# Shaping a minibinder against a flavodoxin-like domain

The surface covered by the binder was a gap between two β-strands of the target, lined with nonpolar side chains and bordered by acidic helices and loops. The target was a flavodoxin-like domain-containing protein from the Terrabacteria group, and the binder was a minibinder of 80 residues. All structures and binding outcomes described here were computed, not measured.

Target sequence: MTGNDEEIAKIVTRELEKNKVDTQIQEMEFVDADEFNDLDILVVASYTYDDGEVPDGAMDLYEDLTEAKFPNLVYGVCGSGDTFYEDFCSAVDNFGDKLSNTGAREGAKSVKIELFPEDKDVERLIQFTNDILASANRN

Starting binder sequence: LRAMVARLNFDYYRAFYRLLGGDEELSERFRILLRAFFKTGDEAILRQLRAMLTSEEARELLEDVVRRFEESQAAKAARR

Folding the sequences together gives this model.
Amino acid sequence: MTGNDEEIAKIVTRELEKNKVDTQIQEMEFVDADEFNDLDILVVASYTYDDGEVPDGAMDLYEDLTEAKFPNLVYGVCGSGDTFYEDFCSAVDNFGDKLSNTGAREGAKSVKIELFPEDKDVERLIQFTNDILASANRN
Amino acid sequence: LRAMVARLNFDYYRAFYRLLGGDEELSERFRILLRAFFKTGDEAILRQLRAMLTSEEARELLEDVVRRFEESQAAKAARR
């Protein structure tokens, strides 16, 4: 369980770097929304656990997005969850909604992964990343 | 192009909640201070955080979080 979204993030980062994108990977707890003003692309990878609420570790960033405006940002949201729970990967949907309200453009359909990413999930994350990149390159 | 991948892999706030015995009031105070430390790097706040922890496991986790935070700050500074 632990490490799922780290692996998801590494897969996305590797693909961006293969395409020569200047990419940083960061712990969500350490990130301020102000940092997004200097980005072309943001990928959020958040797990969903228990009752489908946004995790406590993501809550500060999530709330900071409420008033934020990023009209030139392209984003994608992904993350892991457990299909045992009714609200599978709802944090992914919640972050997508928040980011859309900033004026940012969704570059790819979100990717929801059950637990640790397997081979098919890797292929999905690669396509997700390339869709985001294509969107960013269109202006 | 410049990108960030911001991920939540290990929810430090939830981990500290459990290590503080599920005490809602204590855990909320810890979370507020930890957030303030991430925003400021203030050593006085870190000293308060350390003083709130009584278990060795909680103390080890805090020191790991501090190391990771310092690495993050160094990486961000290097990109400027």

The binder's N-terminal strand filled the gap, pairing its backbone with target Asp22 to Met28 on one side and Asp40 to Ala45 on the other. Binder helices 1 and 2 faced the acidic surface around target Glu29, Asp56 and Asp60, while helix 4 ran past target Phe30 toward Asp22. Each design was made from, and compared with, the best one so far, called the working design.

## The ends of the binder and the acidic rim

In design 1, L1I+R35Y was predicted to be about neutral for binding and was not kept. Binder Ile1 retained leucine's contacts and added target Ile41. Binder Tyr35 still lay against target Asp60 but lacked arginine's salt bridges to Asp60 and Asp64. Either both effects were small or they cancelled.

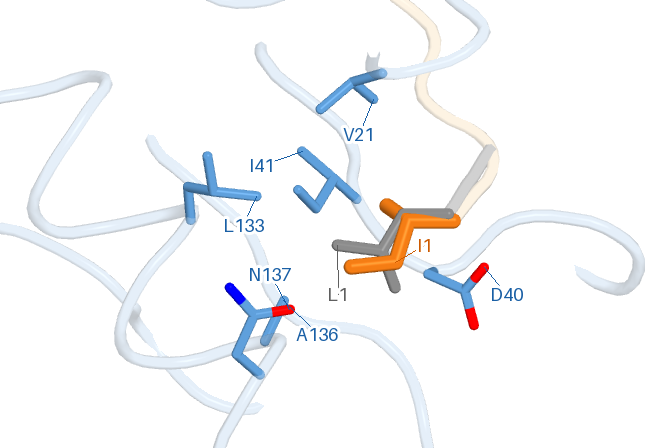
L1I beside target Val21, Asp40 and Ile41, with the old side chain gray, the new one orange and target residues blue. Here and below, any dashes link polar atoms that lie close in one sampled model; the text follows the consensus of the predictions, so the two can differ.

Design 2, R79W, gave tighter computed binding and became the working design. Near the end of helix 4, binder Arg79 had formed a salt bridge with target Asp22 and touched Gln24. Tryptophan hydrogen-bonded to Asp22 and spread over target Asp22, Thr23, Gln24 and Leu39. Its indole probably suited this site by combining a broad face with a hydrogen-bond donor.

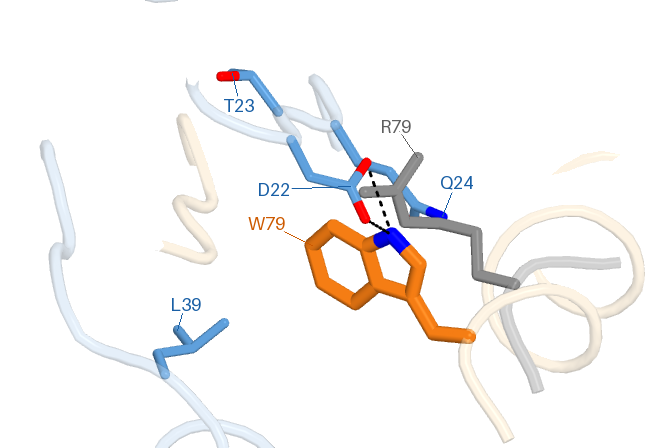
R79W with target Asp22, Thr23, Gln24 and Leu39.

When design 3, L8A+W79R, was set against the working design, the predicted advantage lay with the working design. Just beyond the strand, binder Ala8 touched target Ser46 but lost leucine's reach to Gly57. The restored binder Arg79 met only target Gln24. Undoing the previous gain could explain the result, so the cost of alanine remained unclear.

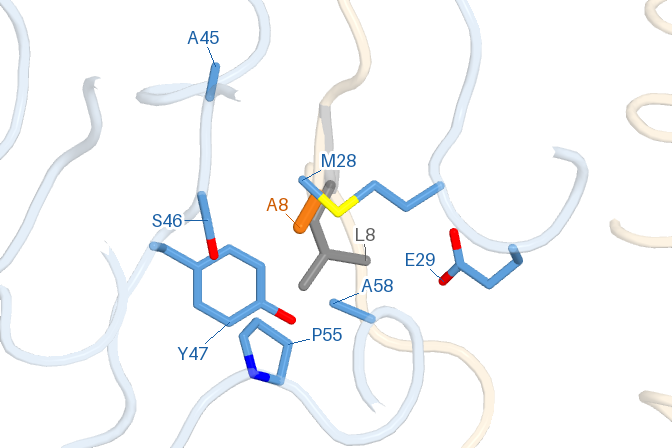
L8A among target Met28, Ser46, Tyr47 and Pro55.

In the model of design 4, R35G left the binder about as sticky toward the target as before, and it was not adopted. Glycine in helix 2 gave up the salt bridges to target Asp60 and Asp64 and scarcely grazed Asp60. Those ion pairs apparently contributed little, as is common where water competes for surface charges.

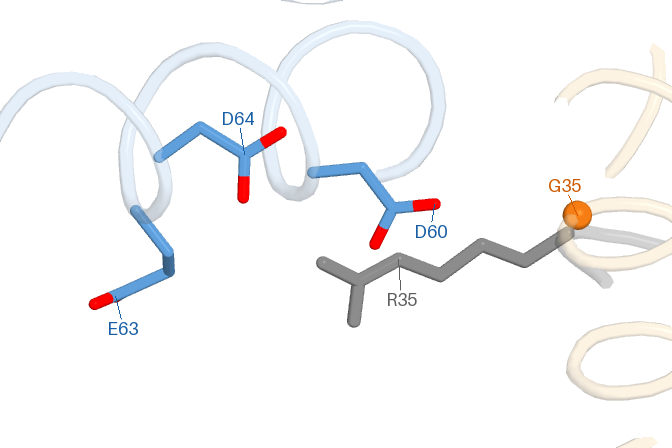
R35G opposite target Asp60, Glu63 and Asp64.

## Along helix 4

Design 5, K39H+S72L+K76Y+W79T, was predicted to be strongly unfavorable for binding. Binder His39 lost lysine's salt bridges to target Asp32 and Asp64, and binder Leu72 lost serine's hydrogen bond to target Gln26. Binder Tyr76 abandoned target Glu35 and the Phe30 backbone for the patch formerly under tryptophan, which binder Thr79 hardly reached. With so much removed together, no single substitution could be blamed.

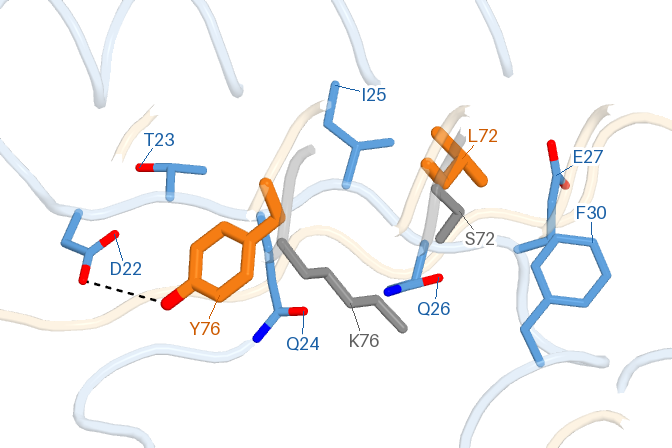
K76Y and S72L near target Asp22, Gln24, Gln26 and Phe30, with the old binder laid onto the new pose.

Weaker binding was computed for design 6, F69M+K76R. Binder Met69 still touched target Phe30, while binder Arg76 preserved lysine's interactions and added target Val31. Elsewhere, binder Tyr12 lost contact with target Phe30. Reduced aromatic packing around that ring may have mattered, but the contacts did not clearly explain the decline.

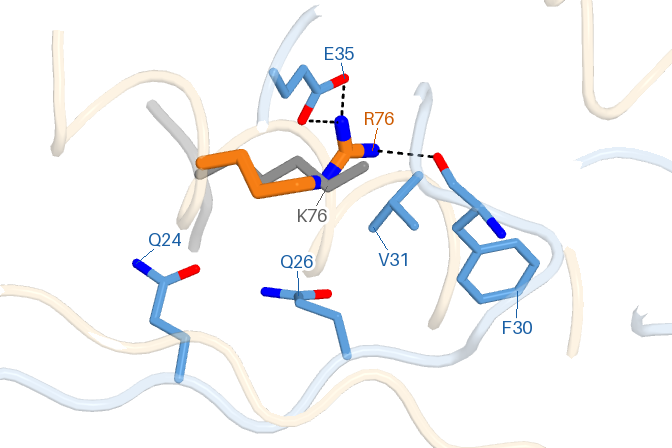
K76R with target Gln26, Phe30, Val31 and Glu35.

Design 7, W79S, lost to the working design in predicted binding. Serine made no lasting contact, giving up both the hydrogen bond to target Asp22 and the packing around it. This single substitution supported the inference from design 2 that the site favored a large ring able to donate a hydrogen bond.

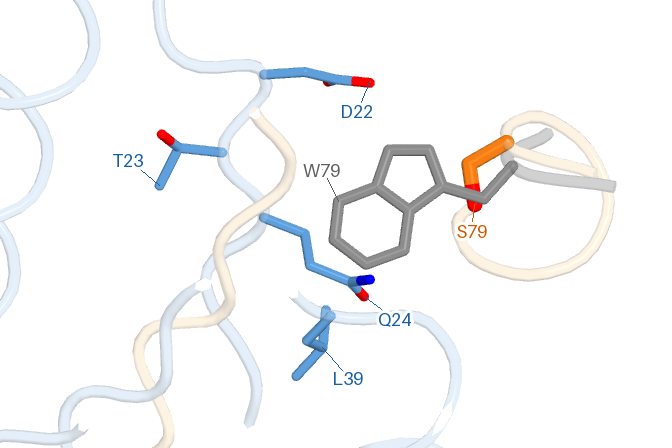
W79S beside target Asp22, Thr23, Gln24 and Leu39.

## The strand and its adjoining loop

In design 8, R7E+L8M made the modelled binder stickier toward the target, and both substitutions were carried forward. Binder Glu7 kept the backbone pairing but lost arginine's salt bridge to target Glu6 and its contact with Ala45. Binder Met8 retained leucine's partners and added target Glu29, Ser46 and Ala58. The longer, flexible methionine plausibly filled this recess better, although neither change was tested alone.

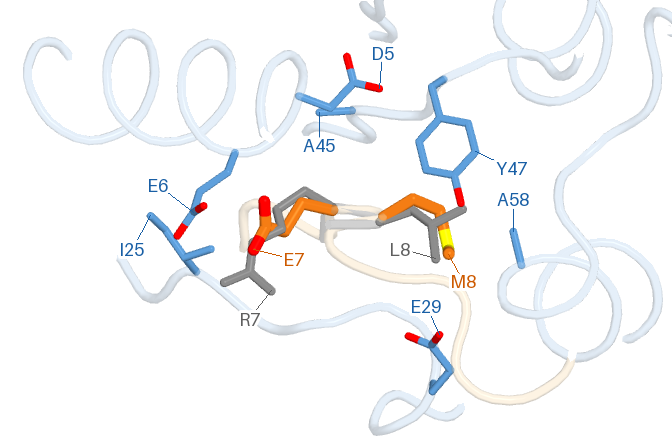
L8M and R7E with target Glu6, Ile25, Glu29, Tyr47 and Ala58.

Design 9, R2Y, was unfavorable for predicted binding. Tyrosine maintained the strand's backbone hydrogen bonds but gave up arginine's salt bridge to target Asp22 and its packing against Leu39. Binder Trp79 also lost its hydrogen bond to target Asp22 and its contact with Leu39, suggesting that binder Arg2 helped to seat helix 4.

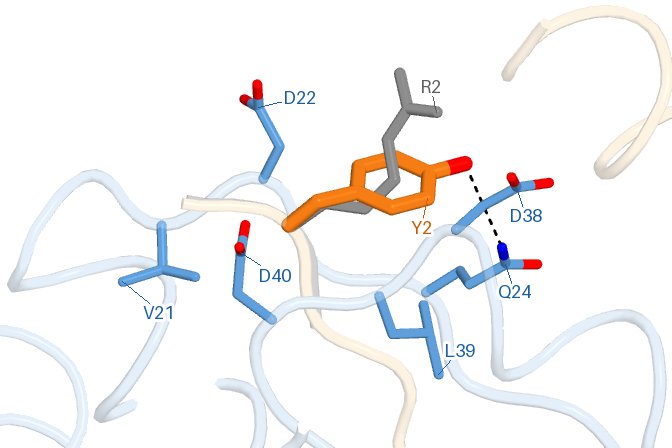
R2Y near target Asp22, Leu39 and Asp40.

For design 10, E7Q+F10P+R14S+R35Y, the computation gave weaker binding. Binder Gln7 added target Glu27, and binder Pro10, like phenylalanine before it, made only a glancing contact. Binder Ser14 lost arginine's packing against target Tyr49 and salt bridge to Asp56, while binder Tyr35 again shed its position's salt bridges. Since position 35 had tolerated change, the shorter residue at 14 or a loop stiffened by proline seemed likelier causes.

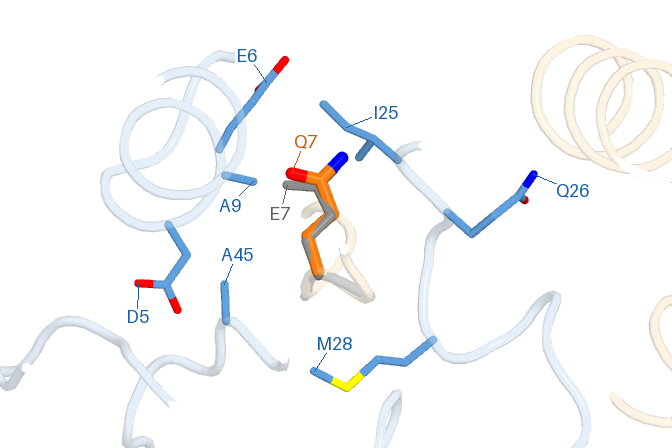
E7Q among target Glu6, Ala9, Ile25 and Gln26.

Between design 11, L1I+D11S+Y13L+R68Y, and the working design, the prediction favored the working design by a wide margin. Binder Ser11 lost aspartate's hydrogen bonds to target Tyr49 and the backbone of Asp56 and Gly57, and binder Leu13 lost tyrosine's packing against the latter pair. Binder Tyr68 lacked arginine's salt bridge to target Glu27, while binder Ile1 exchanged target Asp40 for Ile41. The loop and helix 1 appeared to have loosened, though the causes could not be separated.

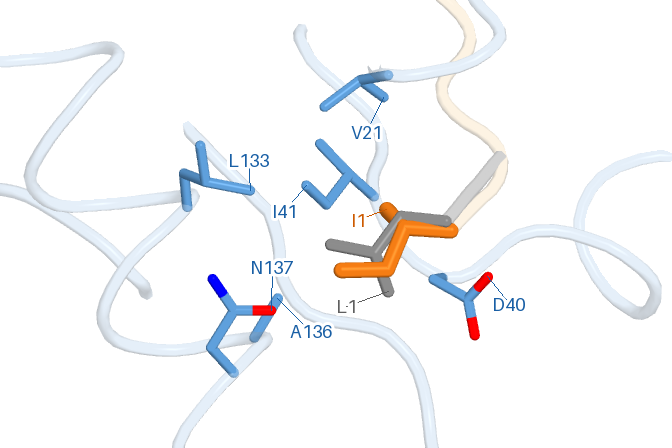
L1I with target Val21, Asp40 and Ile41.

In design 12, V5I+E7Y+F10G+F69W rendered the binder stickier in the prediction, and this became the working design. Binder Ile5 extended valine's contacts to target Val12 and Thr13. Binder Tyr7 hydrogen-bonded to target Glu6 and added packing against Glu6, Gln26, Glu27 and Ala45. Binder Gly10 remained marginal to the interface, and binder Trp69 kept the contact with target Phe30. Fuller packing along the strand, with less negative charge beside the target's glutamates, was a plausible explanation, but the gain belonged to the set.

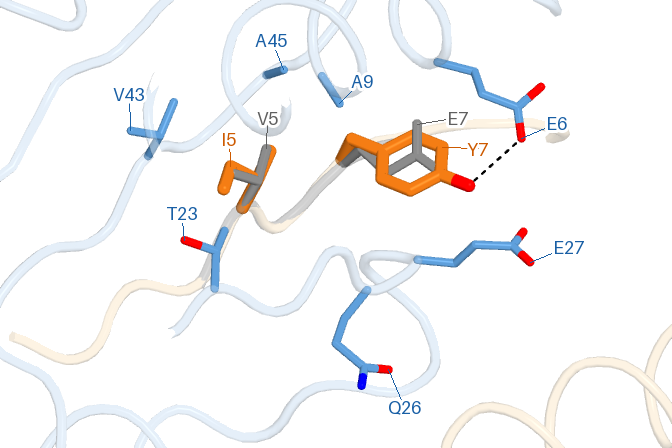
V5I and E7Y with target Glu6, Ala9, Glu27, Val43 and Ala45.

## The middle helices and the loop

Design 13, A51E, was predicted to be roughly neutral for binding and was not retained. Neither alanine nor glutamate at this position in binder helix 3 made a persistent contact with the target, which probably explained why the added charge mattered so little.

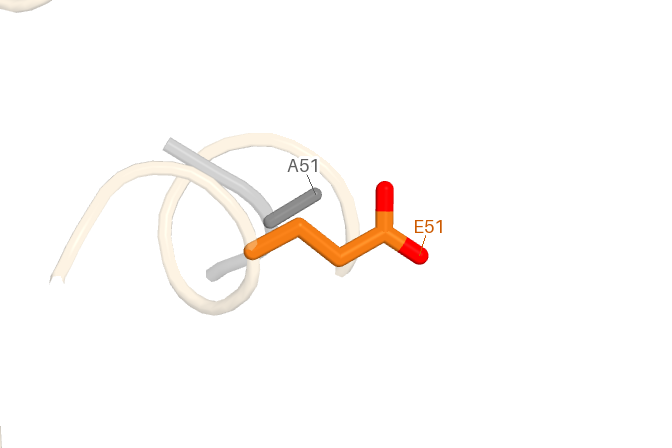
A51E, with no target residue close enough to be drawn.

Computed binding weakened in design 14, M8L+N9P+F38M+K39R. Binder Leu8 lost target Ser46, while binder Pro9 gained a backbone hydrogen bond to target Tyr47. In helix 2, binder Met38 kept target Phe30 but lost Glu29, and the salt bridge from binder position 39 moved from target Asp32 to Asp60. The result was consistent with a preference for methionine at position 8 without establishing it.

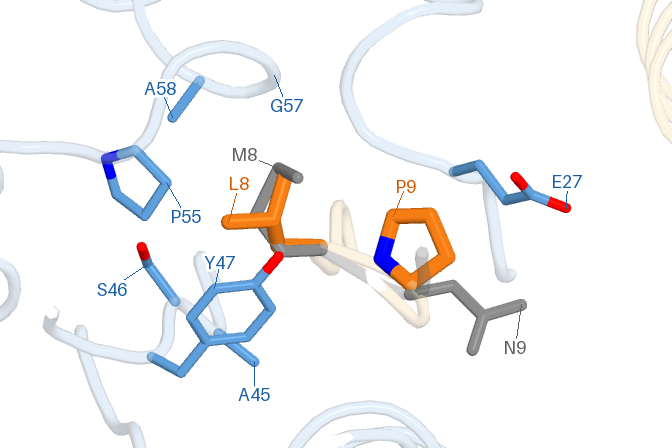
M8L and N9P near target Glu27, Ser46, Tyr47 and Pro55.

## The two faces of the strand

In the comparison with design 15, R2F, the working design held the predicted advantage. Phenylalanine packed against target Asp22 and Leu39 but could not replace the salt bridge. As with tyrosine, the hydrogen bonds from binder Ala75 to target Gln24 and from binder Trp79 to target Asp22 disappeared. Both aromatic substitutions thus pointed to the value of arginine's charged group.

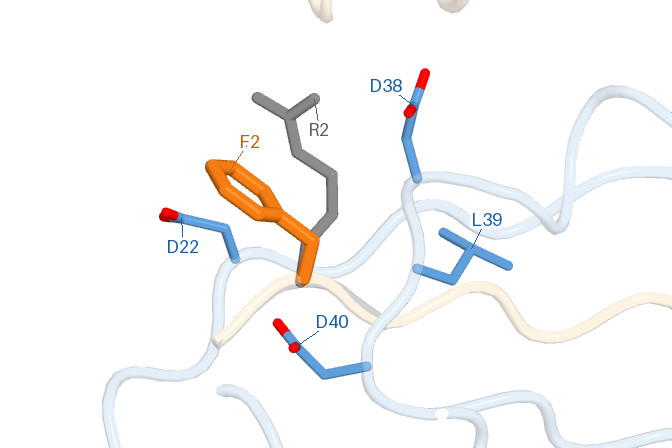
R2F beside target Asp22, Asp38, Leu39 and Asp40.

In design 16, Y7K+M8K+R31K+A75I left the modelled binder far less sticky toward the target. Binder Lys7 formed salt bridges with target Glu6 and Glu27 but packed less widely than tyrosine, and binder Lys8 paired with target Glu29. Binder Lys31 lost the salt bridge to target Asp60, while binder Ile75 added packing against target Gln24. The new ion pairs may not have repaid the cost of drawing lysines out of water into closely packed sites.

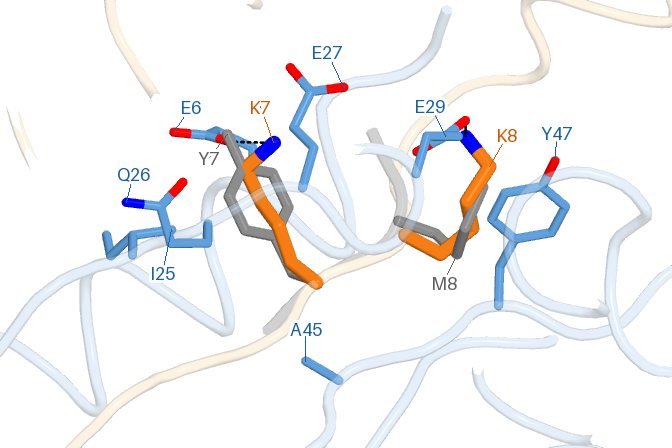
M8K and Y7K with target Glu6, Glu27, Glu29 and Tyr47.

Design 17, I5F+K76Y, was computed to be unfavorable for binding. Binder Phe5 reached target Ile8, Ala45 and Cys78 but left Ile25, and binder Tyr7 lost its hydrogen bond to target Glu6. Binder Tyr76 forfeited lysine's salt bridge to target Glu35 and hydrogen bond to the Phe30 backbone. Crowding at the strand or the lost polar anchor could have been responsible.

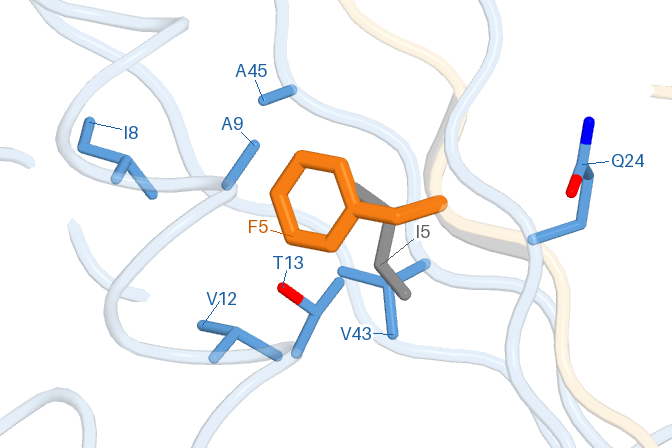
I5F among target Ile8, Ala9, Val12, Thr13 and Val43.

Design 18, A6V+N9P, was about neutral for predicted binding, so the working design stood. Binder Val6 added packing against target Met28, Val31 and Phe36, and binder Pro9 again gained a backbone hydrogen bond to target Tyr47. However, binder Met4 lost target Val31, and binder Tyr7 lost its hydrogen bond to target Glu6. The gains may have been offset by these neighboring losses.

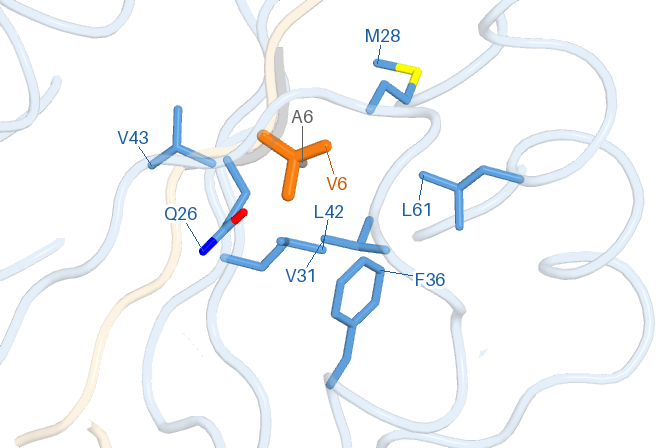
A6V with target Met28, Val31, Phe36 and Val43.

## The whole interface

The best design overall was design 12, which was predicted to bind far better than the starting binder. It differed from the start by V5I+R7Y+L8M+F10G+F69W+R79W.

Final binder sequence: LRAMIAYMNGDYYRAFYRLLGGDEELSERFRILLRAFFKTGDEAILRQLRAMLTSEEARELLEDVVRRWEESQAAKAAWR

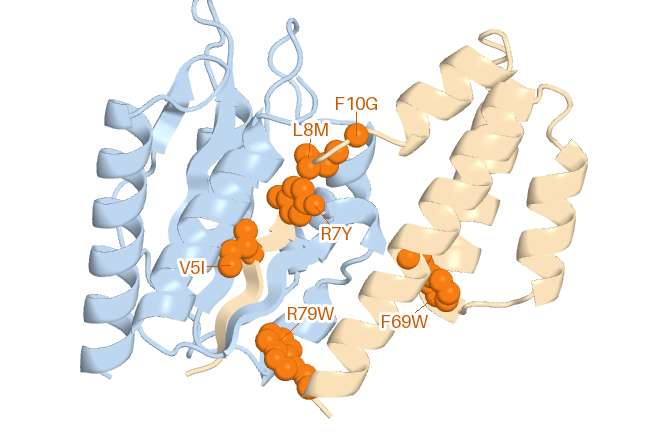
The final complex, with the target pale blue, the binder pale orange and side chains that differ from the start as orange spheres.

The predictions favored a binder strand paired along both edges, with side chains fitted to the surrounding surface. The best combination placed a medium-sized nonpolar isoleucine at binder position 5, a tyrosine able to pack and hydrogen-bond at 7, and a flexible methionine at 8, although each arrived with other changes. The clearest evidence, from single substitutions, favored arginine at 2 and tryptophan at 79, both engaging target Asp22.

More tentatively, the predictions favored keeping binder Asp11, Tyr13 and Arg14 against the target's Tyr49 to Gly57 region, aromatic rings at binder positions 38 and 69 beside target Phe30, and binder Lys76 against target Glu35. Binder positions 35 and 51 tolerated change. The choices to avoid were aromatic residues at 2, small residues at 79 and, judging from combined substitutions, phenylalanine at 5, lysines at 7 and 8, and tyrosine at 76. Although this target was acidic, its predicted preference was for close packing supported by well-placed polar groups, and extra salt bridges were no guarantee of improvement.